The target is a winged helix-turn-helix transcriptional regulator from Actinomycetota, possibly just one domain of it.

Target sequence: MRELRRGAGMQRLRERIYGDDPDALDIGQQDALEVVAALGSARMTEVAAALRVDASTATRAIARLESAGLVGRGRAGDDGRSVVVAITARGEDRLARLGTIARAALRELYAGFDSDELGQLAHLLERLVGAVDALVQPT

The starting design is a 90-residue minibinder: MRRIYRRRYFRYRFSGHDSEELDELFRFVLRRLEEAINSDEVDEQDRQFLRVGYVLIRLFERGVNHGNFSPEDFSPFFFFDKLFLSLIPD

Predicted structure:
């Protein structure tokens, strides 16, 4: 029961960050979208390498994104034979909405702490960093 | 912001976890957090939470630099990078 409650808390946080949209992407699909967005375009081999998955898994993730209209296919390179995947305007909008949702969820996470409490936490962590630095300093 | 972070993160991943790319990622995140912490556009509660994030990332950096942790085992670090950067406007 306590294990389920801890799992439910993490699921609720993920829902706040990623949404409870019926078309919600799984972690691998979300990572694939972020790779394409970061590069502006990406070859399938680049997507597979970035995700540390085989080519068929990357292809399925991209196919899911394409079917949702979040990415599109094109050609690149001088030979024109390289297929690249590029993010669409709808894909950019999806990432922006997820960012807004994540920001709101994060603010809700610390809403129960006032600025003095957060400042003291930051101060104590700074002291911990200093203690680490003192331990590793040559004498 | 998010595009530059994503590019650096995946460059690190593509390089086989090159320590120089990881250092650039740390510097990028810390610089952006510092700029936000010093901004007049951030309210005090948000500012102090960004300070918490800033120090946590500095602590993670020490953990990596002094050999106690593999960068690949810092999945929570990359989650926190995204979280703290999400509070900073593009």
């Amino acid at each position: 029961m306590r294990e389920l409650r801890r799992g439910a808390g993490m699921q609720r946080l993920r829902e706040r960050i990623y949404g409870d949209d019926p078309d919600a992407l799984d972690i691998g699909q979300q990572d694939a979208l972020e790779v394409v967005a970061a590069l502006g375009s990406a070859r399938m081999t680049e997507v597979a390498a970035a995700l540390r998955v085989d080519a068929s898994t990357a292809t399925r993730a991209i196919a899911r994104l394409e079917s949702a209209g979040l990415v599109g296919r094109g050609r690149a390179g001088d030979d024109g034979r390289s297929v690249v995947v590029a993010i669409t305007a709808r894909g950019e909008d999806r990432l922006a909405r997820l960012g807004t949702i994540a920001r709101a969820a994060l603010r809700e996470l610390y809403a129960g702490f006032d600025s003095d409490e957060l400042g003291q936490l930051a101060h104590l962590l700074e002291r911990l960093v200093g203690a680490v630095d003192a331990l590793v300093q040559p004498t | 912001m998010r595009r530059i972070y994503r590019r650096r993160y995946f460059r690190y991943r593509f390089s086989g976890h090159d320590s120089e790319e990881l250092d650039e990622l740390f510097r990028f995140v810390l610089r952006r957090l510092e700029e936000a912490i010093n901004s007049d556009e951030v309210d005090e509660q948000d500012r102090q939470f960004l300070r918490v994030g800033y120090v946590l990332i500095r602590l993670f950096e020490r953990g990596v630099n002094h050999g106690n942790f593999s960068p690949e085992d810092f999945s929570p670090f990359f989650f926190f990078d995204k979280l703290f950067l999400s509070l900073i406007p593009d």

Binder helix 1 lies against the target from Glu34 to Arg52. Helix 3 runs along the target's stretch from Leu106 to Val136, mixing hydrophobic contacts with salt bridges, and helix 4 reaches target Arg103, Leu106 and Tyr110. All structures and binding changes here are computed, reflecting how a model rates each variant's interface rather than any measurement.

Each variant is built on, and compared with, the running best. Substitutions are always in the binder.

## Positions 6 and 59

Q: Arg6 rests against target Glu34 and Ala38, and Leu59 against target Val129. Is Arg6→Lys/Leu59→Phe likely to make the binder stickier?

A: No, predicted binding is about unchanged. Lys6 only grazes target Ala38, while Phe59 adds target Val132. The two effects may cancel.

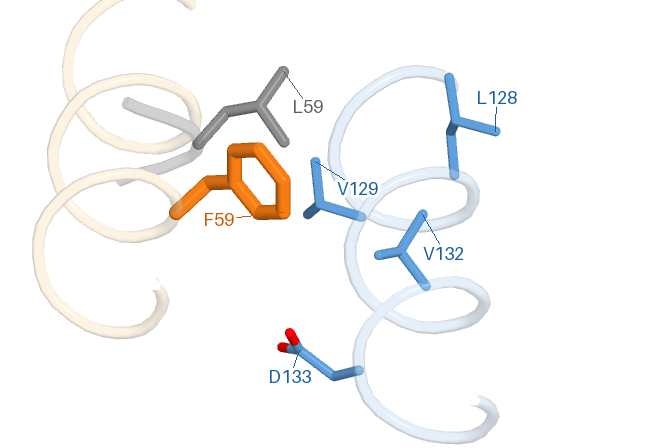
Leu59→Phe near target Val129 and Val132, with the old side chain gray, the new one orange and target residues blue. Throughout, dashed lines are the polar contacts of just the one model drawn; the text goes by what most predictions agree on, which may be fewer bonds.

## Positions 7 and 79

Q: Arg7 grazes target Ala38 and Leu39, and Phe79 target Leu13 and Ile17. If my budget covers only predicted improvements, does Arg7→His/Phe79→His qualify?

A: It doesn't; modelled binding is flat. The binder repositions and neither histidine holds a contact, but there was probably little to lose.

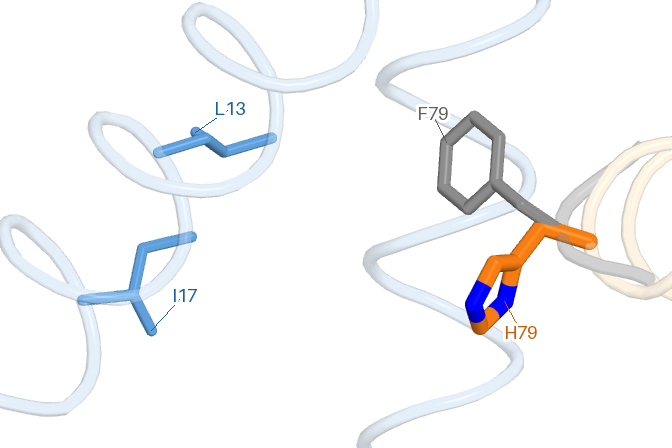
Phe79→His with target Leu13 and Ile17.

## Positions 10 and 82

Q: Phe10 sits against target Val35, Ala38 and Ala50, and Lys82 forms a salt bridge with target Glu34. Would ordering Phe10→Tyr/Lys82→Glu give me a better binder?

A: Yes, a better one in prediction, and it becomes the running best. Tyr10 also reaches target Leu39. Glu82 puts like charges together, but binder Arg2 now pairs with target Glu34, and Arg3 settles against target Ala37 and Ala38. A snugger helix 1 may explain the gain, though neither substitution is tested alone.

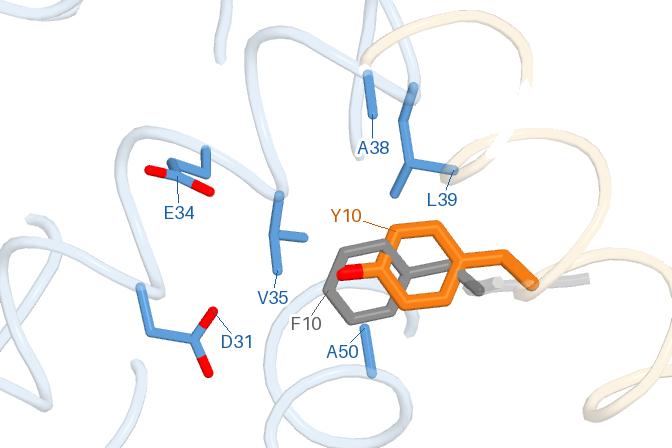
Phe10→Tyr among target Val35, Ala38, Leu39 and Ala50.

## Positions 10 and 82 again

Q: Tyr10 contacts target Val35, Ala38, Leu39 and Ala50, and Glu82 lies near target Glu34. Would Tyr10→Trp/Glu82→Arg be a gain or a loss?

A: A predicted loss. Arg82 restores the salt bridge, but Trp10 misses target Leu39 and neighboring helix 1 contacts drop away. The larger ring may fit poorly.

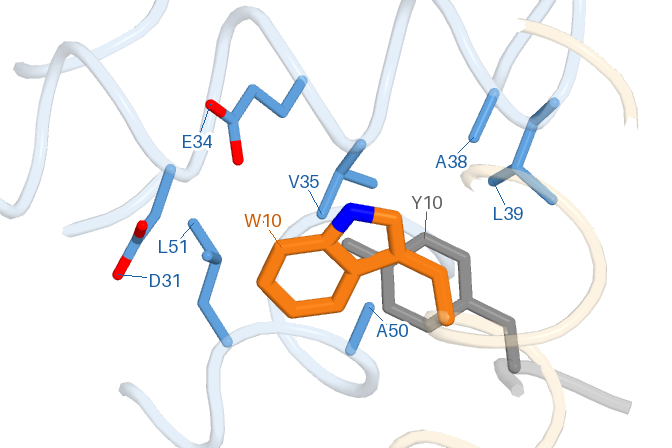
Tyr10→Trp among target Val35, Ala38, Leu39 and Ala50.

## Positions 83 and 86

Q: Leu83 leans on target Leu106, and Ser86 makes a backbone hydrogen bond to target Arg103. Is Leu83→Asn/Ser86→Leu expected to enhance or reduce affinity?

A: It is expected to enhance it, and both substitutions join the running best. Asn83 only skims target Leu106, but Leu86 covers it and Ala102 while keeping the hydrogen bond. Position 86 may be better placed to bury this nonpolar patch.

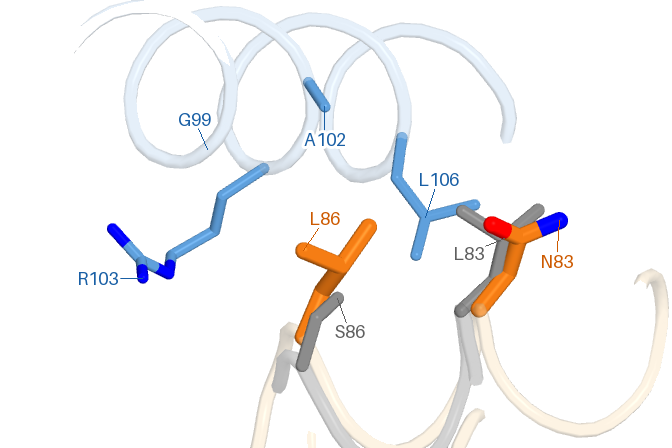
Leu83→Asn/Ser86→Leu beside target Ala102, Arg103 and Leu106.

## Positions 9 and 83

Q: Tyr9 brushes target Arg52, and Asn83 target Leu106. Is Tyr9→Glu/Asn83→Met likely to make the binder stickier?

A: No, likely far less sticky. Met83 engages target Leu106, but Glu9 finds no partner, the binder moves, and Arg3 loses target Ala37, Ala38 and Glu92. Disturbing helix 1 seems to outweigh the added contact.

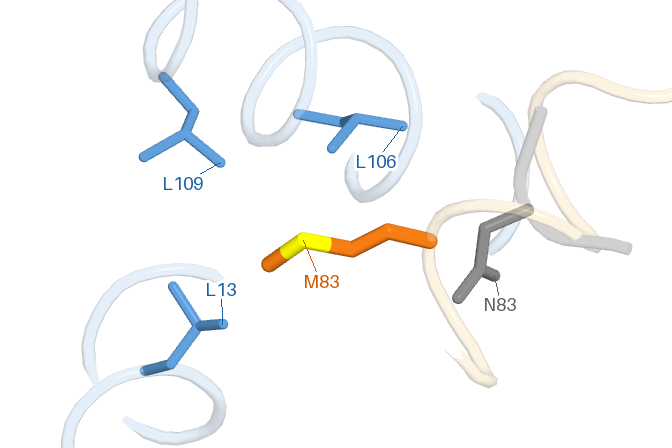
Asn83→Met with target Leu13, Leu106 and Leu109.

## Positions 46 and 49

Q: Asp46 forms a salt bridge with target Arg107 and a hydrogen bond with Tyr110. Phe49 nestles among target Leu106, Tyr110 and Leu118. Does Asp46→Tyr/Phe49→Trp qualify for my improvements-only budget?

A: It doesn't; predicted binding goes down. Tyr46 touches target Tyr110 but makes neither polar link, and Trp49 trades target Leu106 for Leu109. Binder Leu87 also loses contacts, perhaps through crowding.

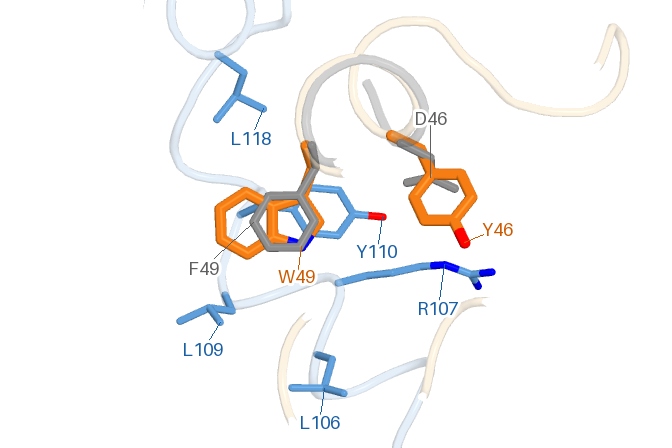
Asp46→Tyr/Phe49→Trp near target Leu106, Arg107, Tyr110 and Leu118.

## Positions 55 and 72

Q: Val55 lies against target Leu125 and Glu126, and Glu72 grazes target Arg52. Would ordering Val55→Asp/Glu72→Met give me a better binder?

A: No, a far worse one in the model, which cannot place it reliably. Asp55 is the likelier cause, since it would put a negative charge against a leucine and beside another acid.

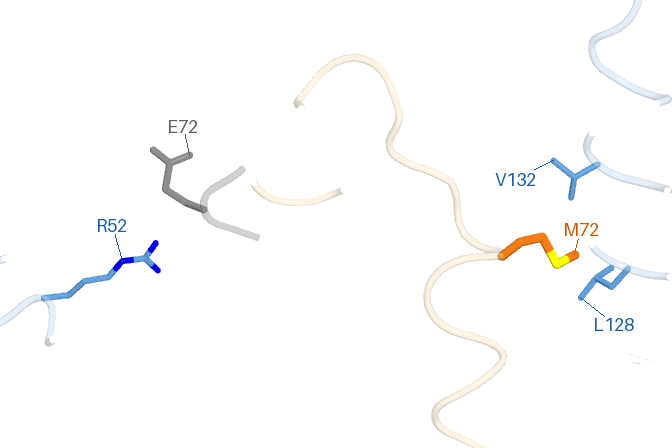
Glu72→Met, laid onto the earlier design's pose, with target Arg52, Leu128 and Val132.

## Positions 7 and 58

Q: Arg7 now hydrogen-bonds to the backbone of target Ala38, and Arg58 pairs with target Glu126. Would Arg7→Lys/Arg58→Glu be a gain or a loss?

A: A computed loss. Both links vanish, leaving only glancing contacts. Binder Arg51 takes over target Glu126, apparently without making up for the charge reversal and lost hydrogen bond.

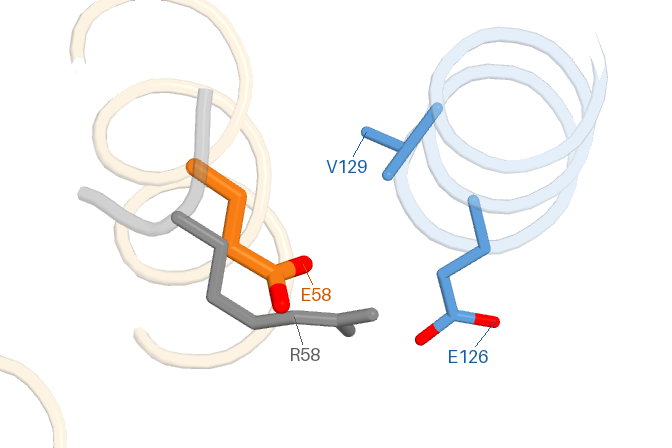
Arg58→Glu with target Glu126 and Val129.

## Positions 6 and 56

Q: Arg6 meets target Glu34 and Ala38, and Leu56 meets target Leu125. Is Arg6→His/Leu56→Val expected to enhance or reduce affinity?

A: It is expected to reduce it sharply. His6 keeps only target Ala38, Val56 hardly reaches target Leu125, and the binder slips, detaching Arg3. Both replacements may be too short.

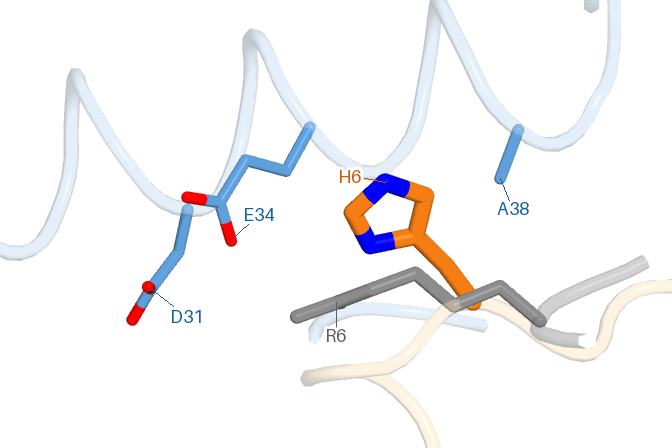
Arg6→His with target Glu34 and Ala38.

## Positions 46 and 75

Q: Asp46 bonds to target Arg107 and Tyr110, and Ser75 brushes target Arg52. Is Asp46→Tyr/Ser75→Tyr likely to make the binder stickier?

A: No, likely much less sticky. Tyr46 again forfeits both polar links, Tyr75 holds nothing, and helix 1 loses contacts as the binder reorients. Two setbacks with Tyr46 suggest the aspartate matters.

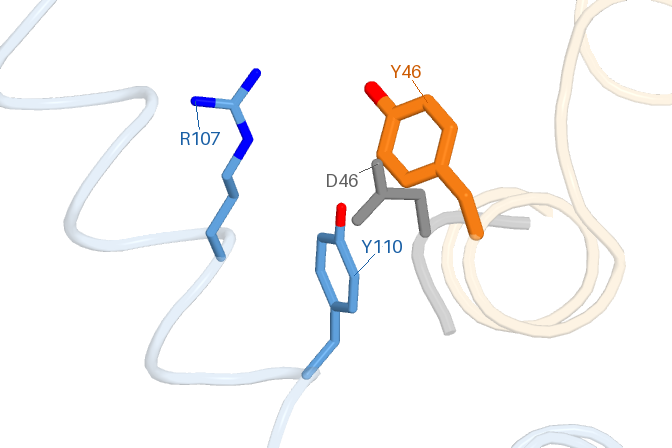
Asp46→Tyr with target Arg107 and Tyr110.

## Positions 2 and 45

Q: Arg2 now only skims target Glu34, while Gln45 hydrogen-bonds to the backbone of target Tyr110 and Phe113. Does Arg2→Gln/Gln45→Leu earn a place in my budget?

A: It doesn't; predicted binding stays level. Gln2 has no lasting contact. Leu45 lies against target Tyr110, Asp114, Ser115 and Leu118, which may offset the lost hydrogen bonds.

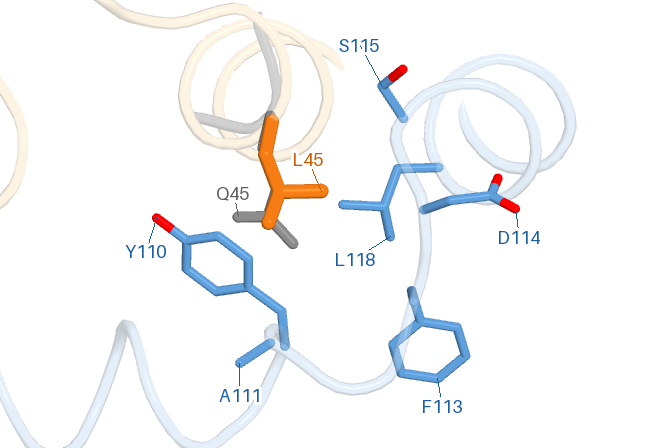
Gln45→Leu near target Tyr110, Phe113, Asp114, Ser115 and Leu118.

## Positions 10 and 75

Q: Tyr10 spans target Val35, Ala38, Leu39 and Ala50, and Ser75 grazes target Arg52. Would ordering Tyr10→Val/Ser75→Ala give me a better binder?

A: No, it is predicted to be worse. Val10 misses target Leu39 and Ala50, Ala75 makes no stable contact, and binder Arg3 and Arg6 loosen. Valine probably underfills the site.

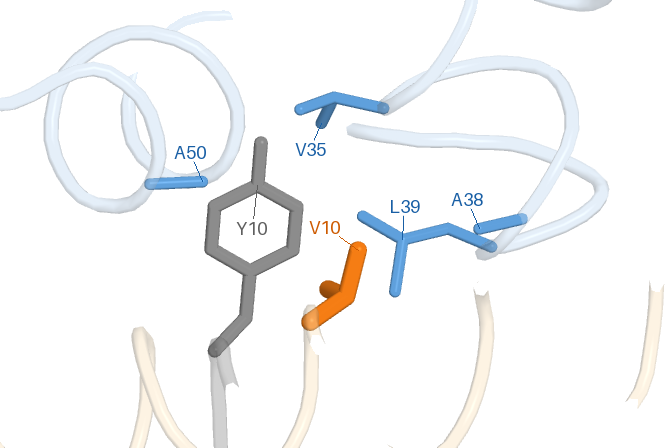
Tyr10→Val among target Val35, Ala38, Leu39 and Ala50.

## Positions 45 and 49

Q: Gln45 bonds to the backbone of target Tyr110 and Phe113, and Phe49 contacts target Leu106, Tyr110 and Leu118. Would Gln45→His/Phe49→Trp be a gain or a loss?

A: A modelled loss. His45 keeps only the bond to target Phe113, and Trp49 again misses target Leu106. Phenylalanine appears the better fit.

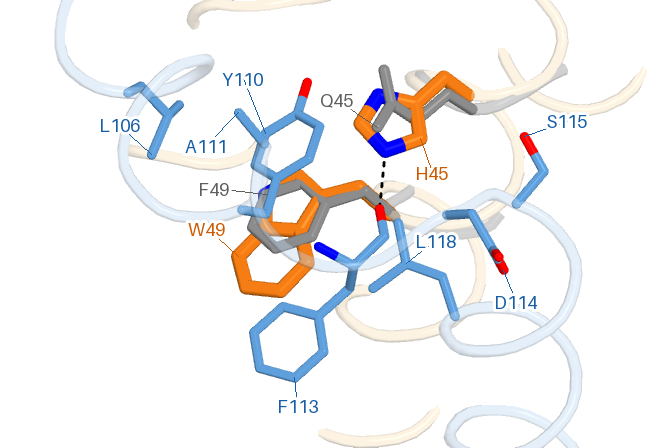
Gln45→His/Phe49→Trp near target Leu106, Tyr110, Phe113 and Leu118.

## Positions 9 and 59

Q: Tyr9 brushes target Arg52, and Leu59 now rests on target Leu128 and Val129. Is Tyr9→Asp/Leu59→Trp expected to enhance or reduce affinity?

A: A large reduction is expected. Asp9 has no partner, Trp59 keeps only target Val129, and the binder moves, loosening Arg3 and Arg6. The resemblance to the Glu9 variant casts suspicion on the acid, though tryptophan's bulk could contribute.

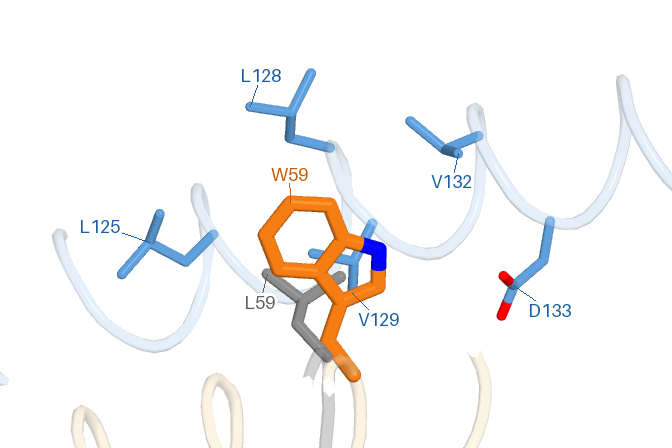
Leu59→Trp near target Leu125, Leu128, Val129 and Val132.

## Positions 7 and 51

Q: Arg7 bonds to the backbone of target Ala38, and Arg51 lies on target Ala122. Is Arg7→Tyr/Arg51→His likely to make the binder stickier?

A: No, likely less sticky. His51 adds a hydrogen bond to target Glu126. Tyr7 gives up the backbone bond and touches target Leu39, which binder Tyr10 loses, so the rings may compete.

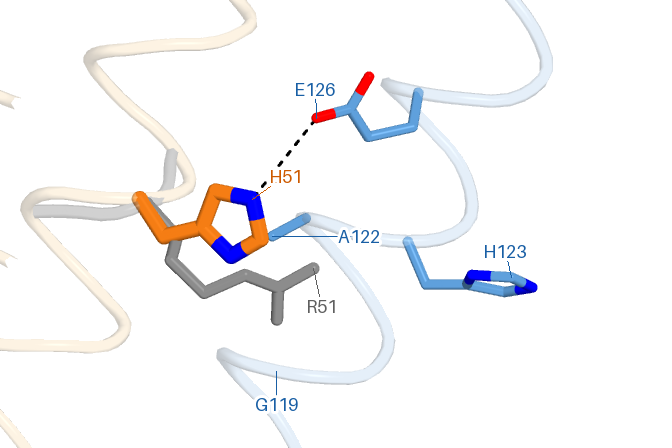
Arg51→His with target Ala122 and Glu126.

## Positions 59 and 86

Q: Leu59 covers target Leu128 and Val129, and Leu86 target Ala102 and Leu106. Does Leu59→Ala/Leu86→His qualify as an improvement worth paying for?

A: It doesn't; computed binding falls. Ala59 scarcely reaches target Val129, nearby helix 3 contacts fade, and His86 leaves target Leu106. Reduced hydrophobic burial is a plausible cause.

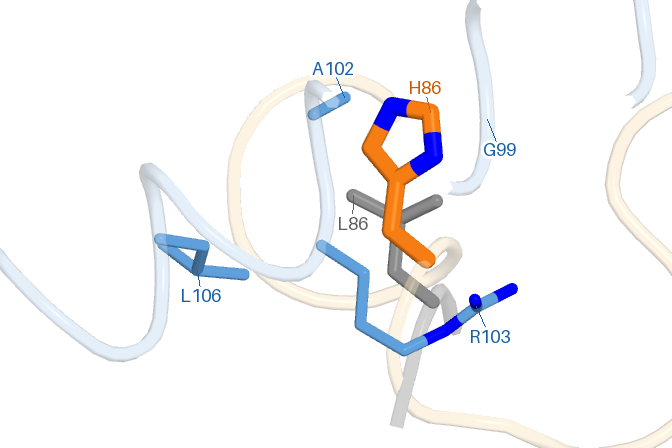
Leu86→His beside target Ala102, Arg103 and Leu106.

## Positions 9 and 10

Q: Tyr9 grazes target Arg52, and Tyr10 sits among target Val35, Ala38, Leu39 and Ala50. Would ordering Tyr9→Glu/Tyr10→Trp give me a better binder?

A: No, a far worse one in prediction. The binder is displaced, Trp10 and Arg3 lose their grip, and Glu9 only skims target Ala50. Every variant with an acid at position 9 fares very poorly, although Tyr9's slight contact does not explain why.

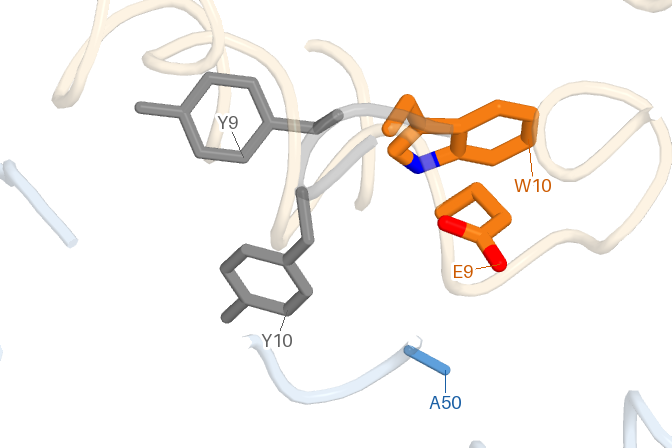
Tyr9→Glu/Tyr10→Trp with target Ala50, the old binder laid onto the new pose.

## What this target wants

The best design overall carries Phe10→Tyr/Lys82→Glu/Leu83→Asn/Ser86→Leu. Its interface is confidently modelled, and it is predicted to bind better than the start.

Final sequence: MRRIYRRRYYRYRFSGHDSEELDELFRFVLRRLEEAINSDEVDEQDRQFLRVGYVLIRLFERGVNHGNFSPEDFSPFFFFDENFLLLIPD

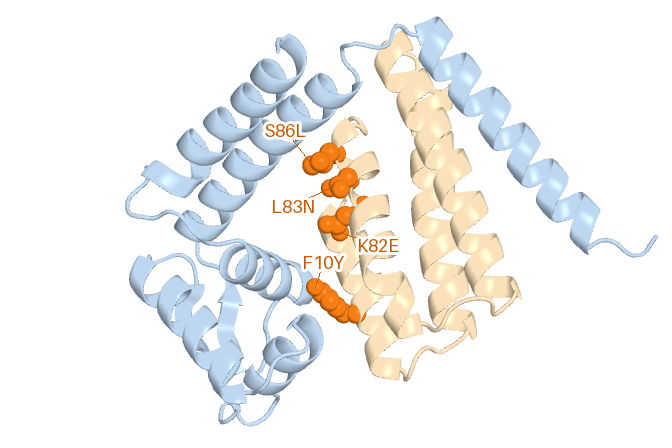
The final complex, with the target pale blue, the binder pale orange and side chains that differ from the start as orange spheres.

Because substitutions come in pairs, lessons about single positions are inferences. On binder helix 1, the predictions favor tyrosine at 10, spanning target Val35, Ala38, Leu39 and Ala50, with Arg3, Arg6 and Arg7 holding the surface around target Ala38.

On helix 3, they favor a hydrophobic row of Phe49, Val55, Leu56 and Leu59, facing target Leu106, Tyr110, Leu118, Leu125 and Val129. Complementary charges flank it: binder Asp46 for target Arg107, and binder Arg58 for target Glu126. On helix 4, they favor leucine at 86, covering target Ala102 and Leu106. Leucine at 45 and phenylalanine at 59 appear tolerated.

The predictions argue against acids at binder positions 9, 55 and 58, tyrosine at 46, tryptophan at 10, 49 and 59, and small side chains at 10, 56 and 59.